# Side chains at the interface of a PnuC minibinder

The target is the nicotinamide riboside transporter PnuC from Burkholderiales.

Target sequence: MSDKKPLLERLFSLENFLQLVGVVGGLWGNYLINQTNAAGFVLWLLSNTALTCLQFRTRLFGLVALHMAYVYLCFQGIASWAEKAPASLSAWVPAWLIFVSRFVA

Starting binder sequence: SNHEINLAVASIVEANAADVVEDTKGDPKKKEVAELILKLAKAGKQKVKDSPDGDPPKVQKKFQPINIGITLLAQ

Co-folded model of the target and the binder:
């Protein structure tokens, strides 16, 4: 017999998870950016995407706009640091992401 | 330019902080926190205006705690 939870309980669990990812990814990303580690942008992409999803689900469209703008800025940051600080691009920043970042920015 | 991007981000953060202040006026404790966050957002925007050569990642980092506060209060 499958474990069926009430839909509302599942929504709260998902929303709590997205919020947790957003907060932890944002703060951990801050730490990595302080270390001049471009992997911080990868964490910020994850964080801002999770928060965008959360805010669509909760209909907070002002915050959607904000976190979509931050997603754009993460791409710009990767492209900028690829040019200005190439040593910051650790193995955690895949080549396809650098390419996409330069295209988007 | 980087300055224009940084100013646009700061303005969006300020606008969202202002919205949270309005949305929390029925809860005095939350409103107090929201008003502090708005004050911090305005101060951050002023720093962006005062630093036209700001690096966008460093500006984004500076606003991150404010954004987390807005997100948590909006929930």
């Amino acid at each position: 017999m499958s474990d069926k939870k009430p839909l509302l309980e599942r929504l709260f669990s998902l929303e709590n998870f997205l919020q947790l990812v957003g907060v932890v990814g944002g703060l951990w990303g801050n730490y990595l950016i302080n270390q001049t580690n471009a992997a911080g942008f990868v964490l910020w992409l994850l964080s801002n995407t999770a928060l965008t999803c959360l805010q669509f689900r909760t209909r907070l469209f002002g915050l959607v706009a904000l976190h979509m703008a931050y997603v754009y800025l993460c791409f710009q940051g990767i492209a900028s640091w690829a040019e200005k600080a190439p040593a910051s691009l650790s193995a955690w920043v895949p080549a396809w992401l650098i390419f996409v970042s330069r295209f988007v920015a | 330019s980087n300055h224009e991007i940084n100013l646009a981000v700061a303005s969006i953060v300020e606008a969202n902080a202002a919205d949270v202040v309005e949305d929390t006026k029925g809860d005095p404790k939350k409103k107090e926190v929201a008003e502090l966050i708005l004050k911090l957002a305005k101060a951050g925007k002023q720093k962006v205006k005062d630093s036209p050569d700001g690096d966008p990642p460093k500006v984004q980092k500076k606003f991150q705690p404010i954004n987390i506060g807005i997100t948590l209060l909006a929930q």

All structures and outcomes here are computed predictions, and none has been tested by experiment.

## The middle and far end of helix 3

Binder L72, in helix 3, rests against target Q19. What does L72N do? Predicted binding is reduced, and the starting design remains the current lead. The variant has no reliable placement on the target, so its contacts are unknown. Asparagine may be too short and polar to replace leucine's packing.

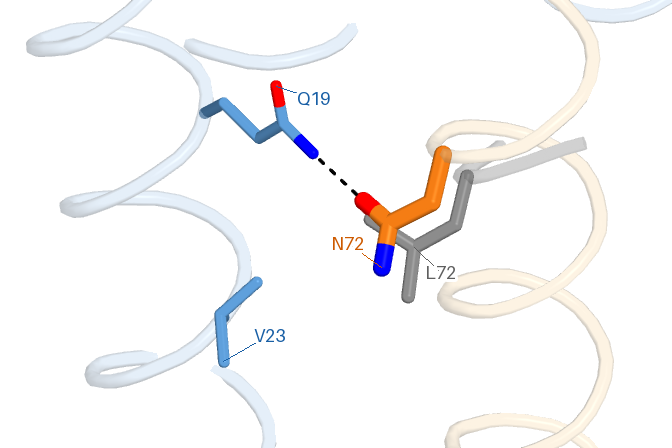
L72N beside target Q19 and V23, with the old side chain gray, the new one orange and target residues blue. Only one of the repeated predictions is pictured each time, with dashes for its possible hydrogen bonds; the discussion ignores those that don't recur across predictions.

Binder I68 lies against target V23 and L27. How does I68P fare? It sharply reduces predicted binding and is dropped. No dependable complex emerges. Proline lacks the backbone NH that a helix uses for hydrogen bonding, so it probably distorts helix 3 while also removing hydrophobic contact.

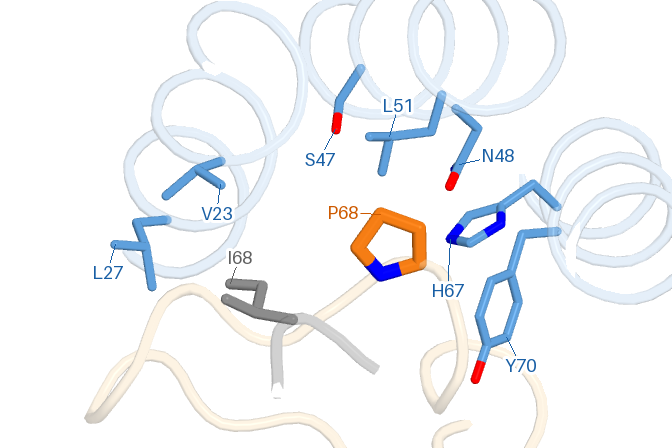
I68P laid onto the earlier design's pose, with target residues including V23 and L27.

What if binder L72, the neighbor of target Q19, stays hydrophobic through L72F? Predicted binding is greatly reduced, so leucine stays. The binder's position is again uncertain. With both asparagine and a rigid aromatic ring disfavored, this site seems to suit a medium-sized aliphatic side chain.

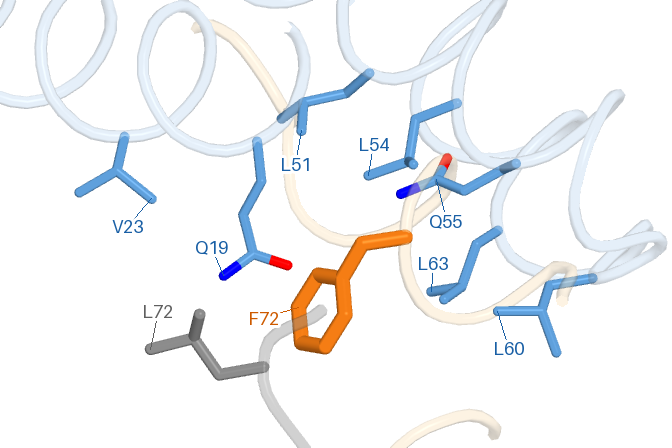
L72F laid onto the earlier design's pose, near target Q19, V23 and L54.

Binder N67 touches target Y70 and forms a hydrogen bond with it. What follows from N67S? Predicted binding is greatly improved, and this variant becomes the current lead. Serine keeps both interactions, while binder Q60 gains a hydrogen bond to the backbone of target Y70, and the backbone of binder F63 also bonds to that tyrosine. Binder Q64 leaves target G26 and N30 and bonds to target N48. The shorter polar side chain may let helix 3 settle more snugly.

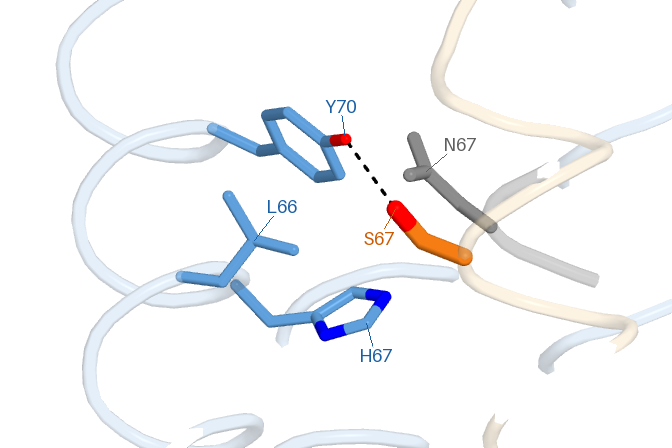
N67S with target L66, H67 and Y70.

## Both helices around target L63 and L66

In helix 1, binder N16 sits against target G62 and L63. Does N16V make a difference? Predicted binding is essentially unchanged, and the current lead keeps asparagine. Valine touches the same pair, suggesting that packing here does not require an amide. Elsewhere, binder S67 switches its hydrogen bond from target Y70 to H67, and binder N2 loses its bond to target Q76.

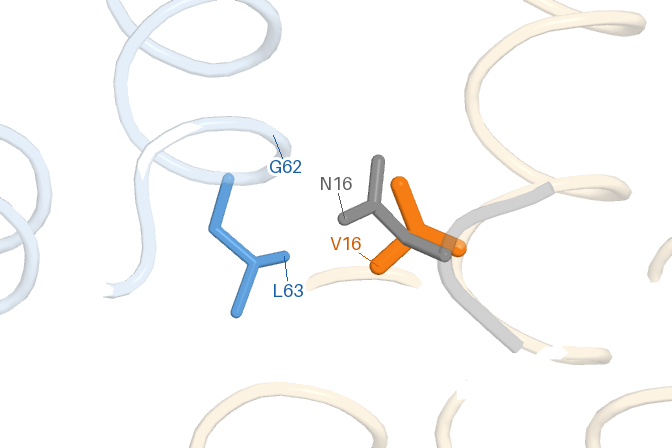
N16V with target G62 and L63.

Binder S67 contacts target Y70 and hydrogen bonds to it. How does S67V compare? The edit brings a large reduction in predicted binding, so serine is retained. Valine meets target L66 and Y70 but cannot make the side-chain hydrogen bond, and binder Q60 loses its bond to the target Y70 backbone. Asparagine is polar and valine is fairly compact, but serine's advantage probably lies in being both small and polar.

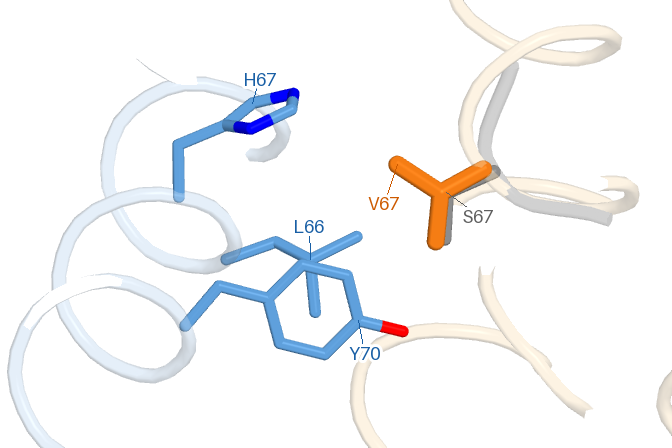
S67V with target L66, H67 and Y70.

Binder I70 leans on target L63, and binder A74 on target L60. What happens with I70W and A74F together? Predicted binding is strongly reduced, and neither edit is kept. The variant cannot be placed with confidence. Two large rings may crowd the target's leucines, although the effect cannot be assigned to either edit alone.

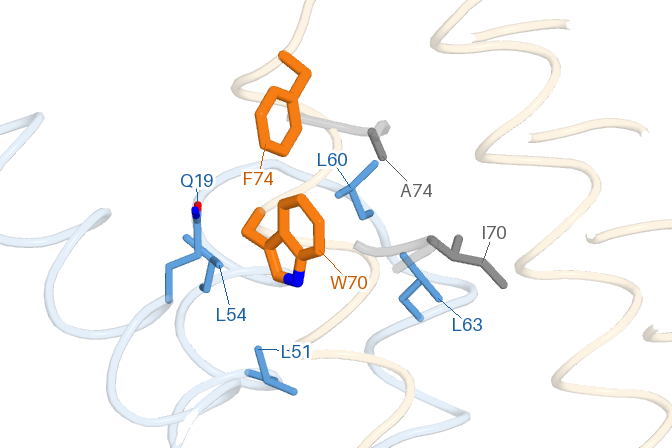
I70W and A74F laid onto the earlier design's pose, with target residues including L60 and L63.

Binder V13 in helix 1 meets target L66. What is the effect of V13W? It greatly reduces predicted binding, leaving the current lead in place. The modelled complex is too uncertain to give new contacts. Tryptophan is plausibly too large for the space that valine occupies.

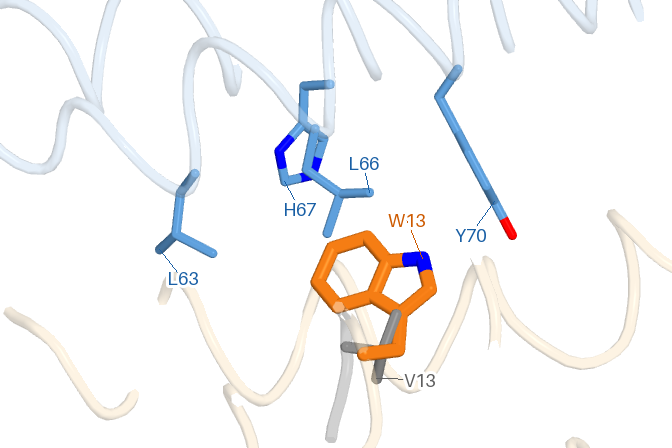
V13W with target L63, L66, H67 and Y70.

## Early helix 3 and the face of helix 1

Binder P65, within helix 3, only grazes target N30. Where does P65Q leave the design? Predicted binding is much reduced, and proline stays. Glutamine makes fuller contact with target N30, so the contacts do not explain the loss. Proline might support a local helix shape that suits this surface.

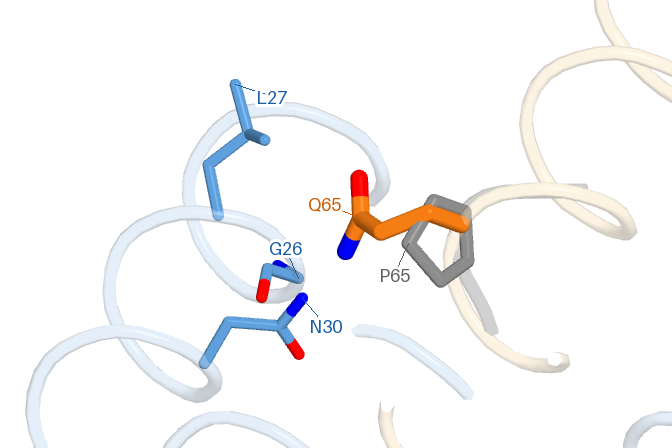
P65Q with target G26, L27 and N30.

Earlier in the same helix, binder P57 touches target F41. How does P57A turn out? Predicted binding is improved, and the edit joins N67S in the current lead. Alanine nestles against both F41 and W81 of the target. Binder I5, V9 and Q64 gain contact with target Y72, L73 and G26 respectively, though binder Q60 and Q64 lose hydrogen bonds. A small, helix-friendly residue may seat this end better against the aromatic rings.

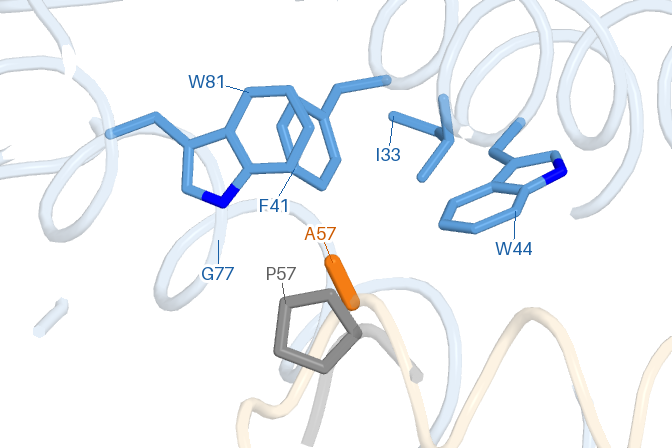
P57A with target residues including F41, W44 and W81.

V13I adds one carbon to the binder valine that rests on target L66. Does that matter? Predicted binding is sharply reduced, so valine remains. Isoleucine reaches target Y70 as well as L66, but binder Q64 shifts its contacts and binder Q75 loses its packing and hydrogen bond with target T58. Taken with V13W, this suggests a tight site where extra bulk displaces other parts of the binder.

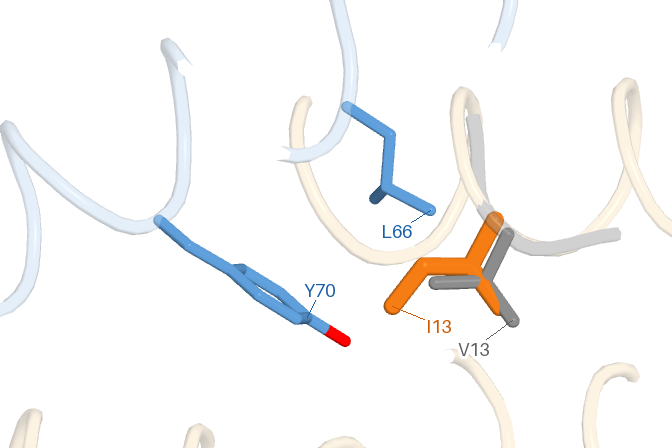
V13I with target L66 and Y70.

Binder Q60 lies against target W44 and Y70. What comes of Q60D? The result is a large reduction in predicted binding, and the edit is discarded. Aspartate touches target W44 and L73 but no longer Y70, and binder K61 loses packing against target N30 and N34. A short, charged side chain is probably costly to bury among these aromatic and aliphatic residues.

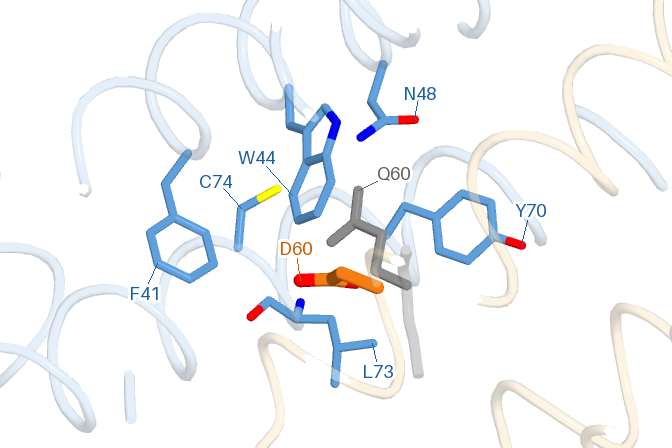
Q60D with target residues including W44, Y70 and L73.

Binder V9 contacts target Y70 and L73, while binder I12 contacts target L66. How do V9S and I12L fare as a pair? Together they improve predicted binding, and both enter the current lead. Serine only brushes target L66, Y70 and L73, while leucine stays on L66. Binder I5, K61 and Q64 gain packing against target L73, I33 and W44 respectively, although the backbone of binder F63 loses its bond to target Y70. The helices may settle into a better overall fit, but neither edit can be credited separately.

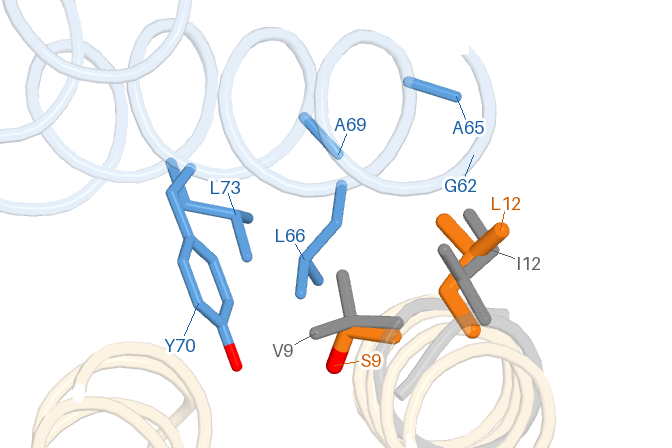
V9S and I12L with target residues including L66, Y70 and L73.

## The C-terminal tip and the patch around target N34

Binder Q75, the terminal loop residue, touches target L54, T58 and L60 and hydrogen bonds to T58. What does Q75W bring? Predicted binding is greatly reduced, and glutamine is kept. Tryptophan lies instead against the target's E15, N16 and Q19. The ring may be too bulky for the original site, and its new polar surroundings seem a poor substitute.

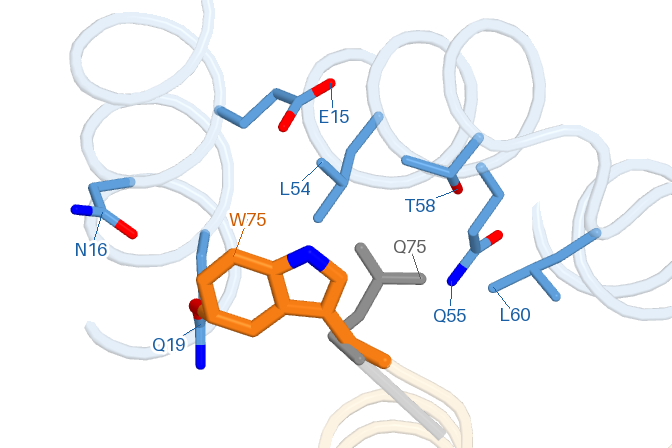
Q75W with target residues including E15, N16, Q19 and T58.

And if that binder glutamine, set against target L54, T58 and L60, is replaced through Q75I? This leaves predicted binding about unchanged, and the current lead stands. Isoleucine touches target Q19 and T58 without a hydrogen bond. That bond therefore appears dispensable when a moderately sized side chain stays close to target T58.

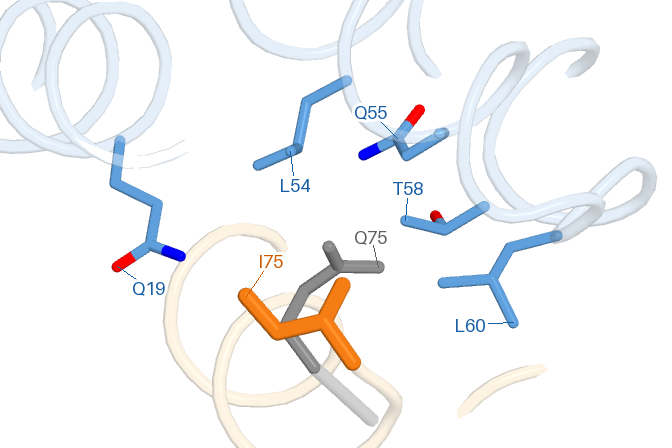
Q75I with target Q19, L54, Q55, T58 and L60.

Binder A74 now makes only glancing contact with target L60 and L63. What is the result of A74V? Predicted binding holds roughly steady, and alanine is retained. Valine has the same faint contact with both leucines, so its extra carbons probably bury little additional surface.

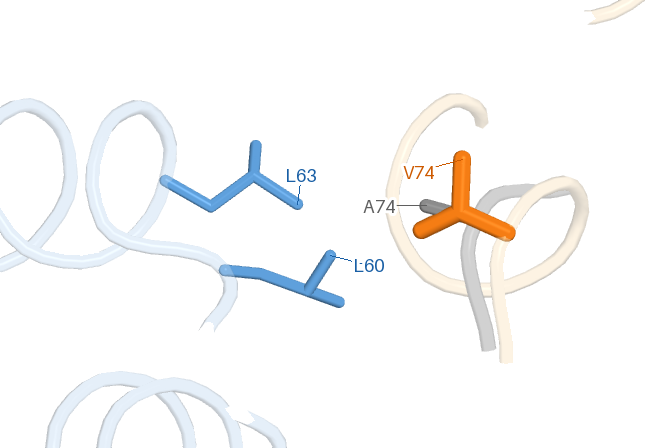
A74V with target L60 and L63.

Binder K61 lies along target I33, N34 and W44, hydrogen bonding to N34 and, through its own backbone, to target N30. How does K61Y perform? Predicted binding is heavily reduced, so lysine stays. Tyrosine preserves the packing and backbone bond and adds packing against target N30, but the bond to N34 disappears. Binder Q75 also loses packing against target T58 and L60. Lysine probably suits this site because its flexible chain covers nonpolar surface while its amine reaches a polar partner.

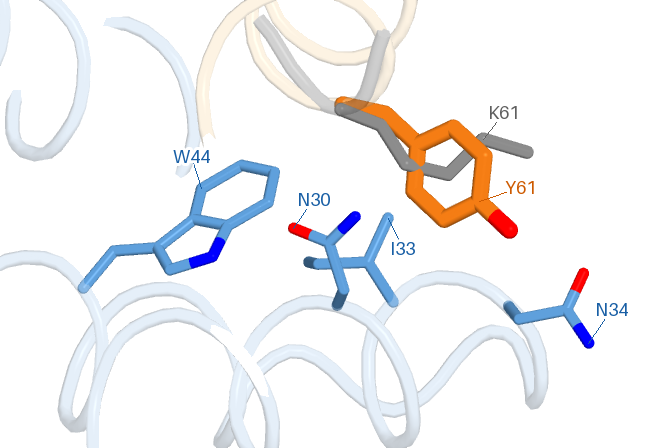
K61Y with target N30, I33, N34 and W44.

## The interface as a whole

The best design overall carries V9S, I12L, P57A and N67S. Its predicted binding is greatly improved over the start, and its interface is modelled with confidence.

Final binder sequence: SNHEINLASASLVEANAADVVEDTKGDPKKKEVAELILKLAKAGKQKVKDSPDGDPAKVQKKFQPISIGITLLAQ

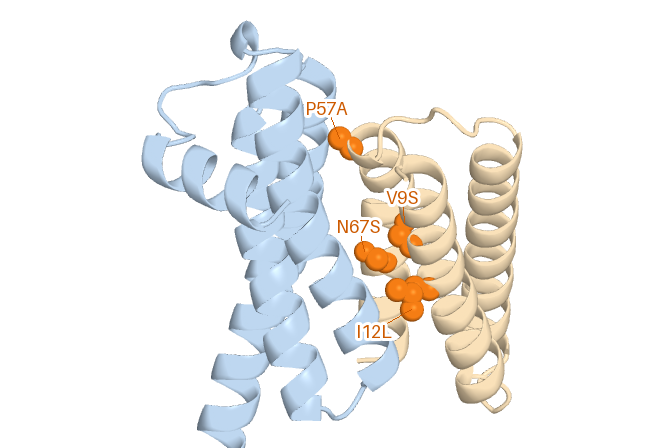
The final complex, with the target pale blue, the binder pale orange and side chains that differ from the start as orange spheres.

Along binder helix 1, the predictions favor closely fitted aliphatic side chains, with I5 against target L73, and L12 and V13 against target L66. Valine is preferred at binder position 13, where even isoleucine is costly. Binder S9 and L12 are supported only as a pair.

Along helix 3, they favor alanine at 57 against target F41 and W81, neutral glutamine at 60 against target W44 and Y70, and lysine at 61 bonding to target N34. Position 67 does best with small, polar serine, and position 65 with proline over glutamine. Binder I68 covers target V23, G26 and L27, while binder L72 supplies medium-sized aliphatic packing against target Q19.

Binder positions 16, 74 and 75 accept the modest aliphatic replacements tried, with no clear predicted gain. The predictions argue against proline at 68, aspartate at 60, asparagine at 72 and valine at 67, and against aromatic rings at 13, 61, 72 or 75, or at 70 and 74 together.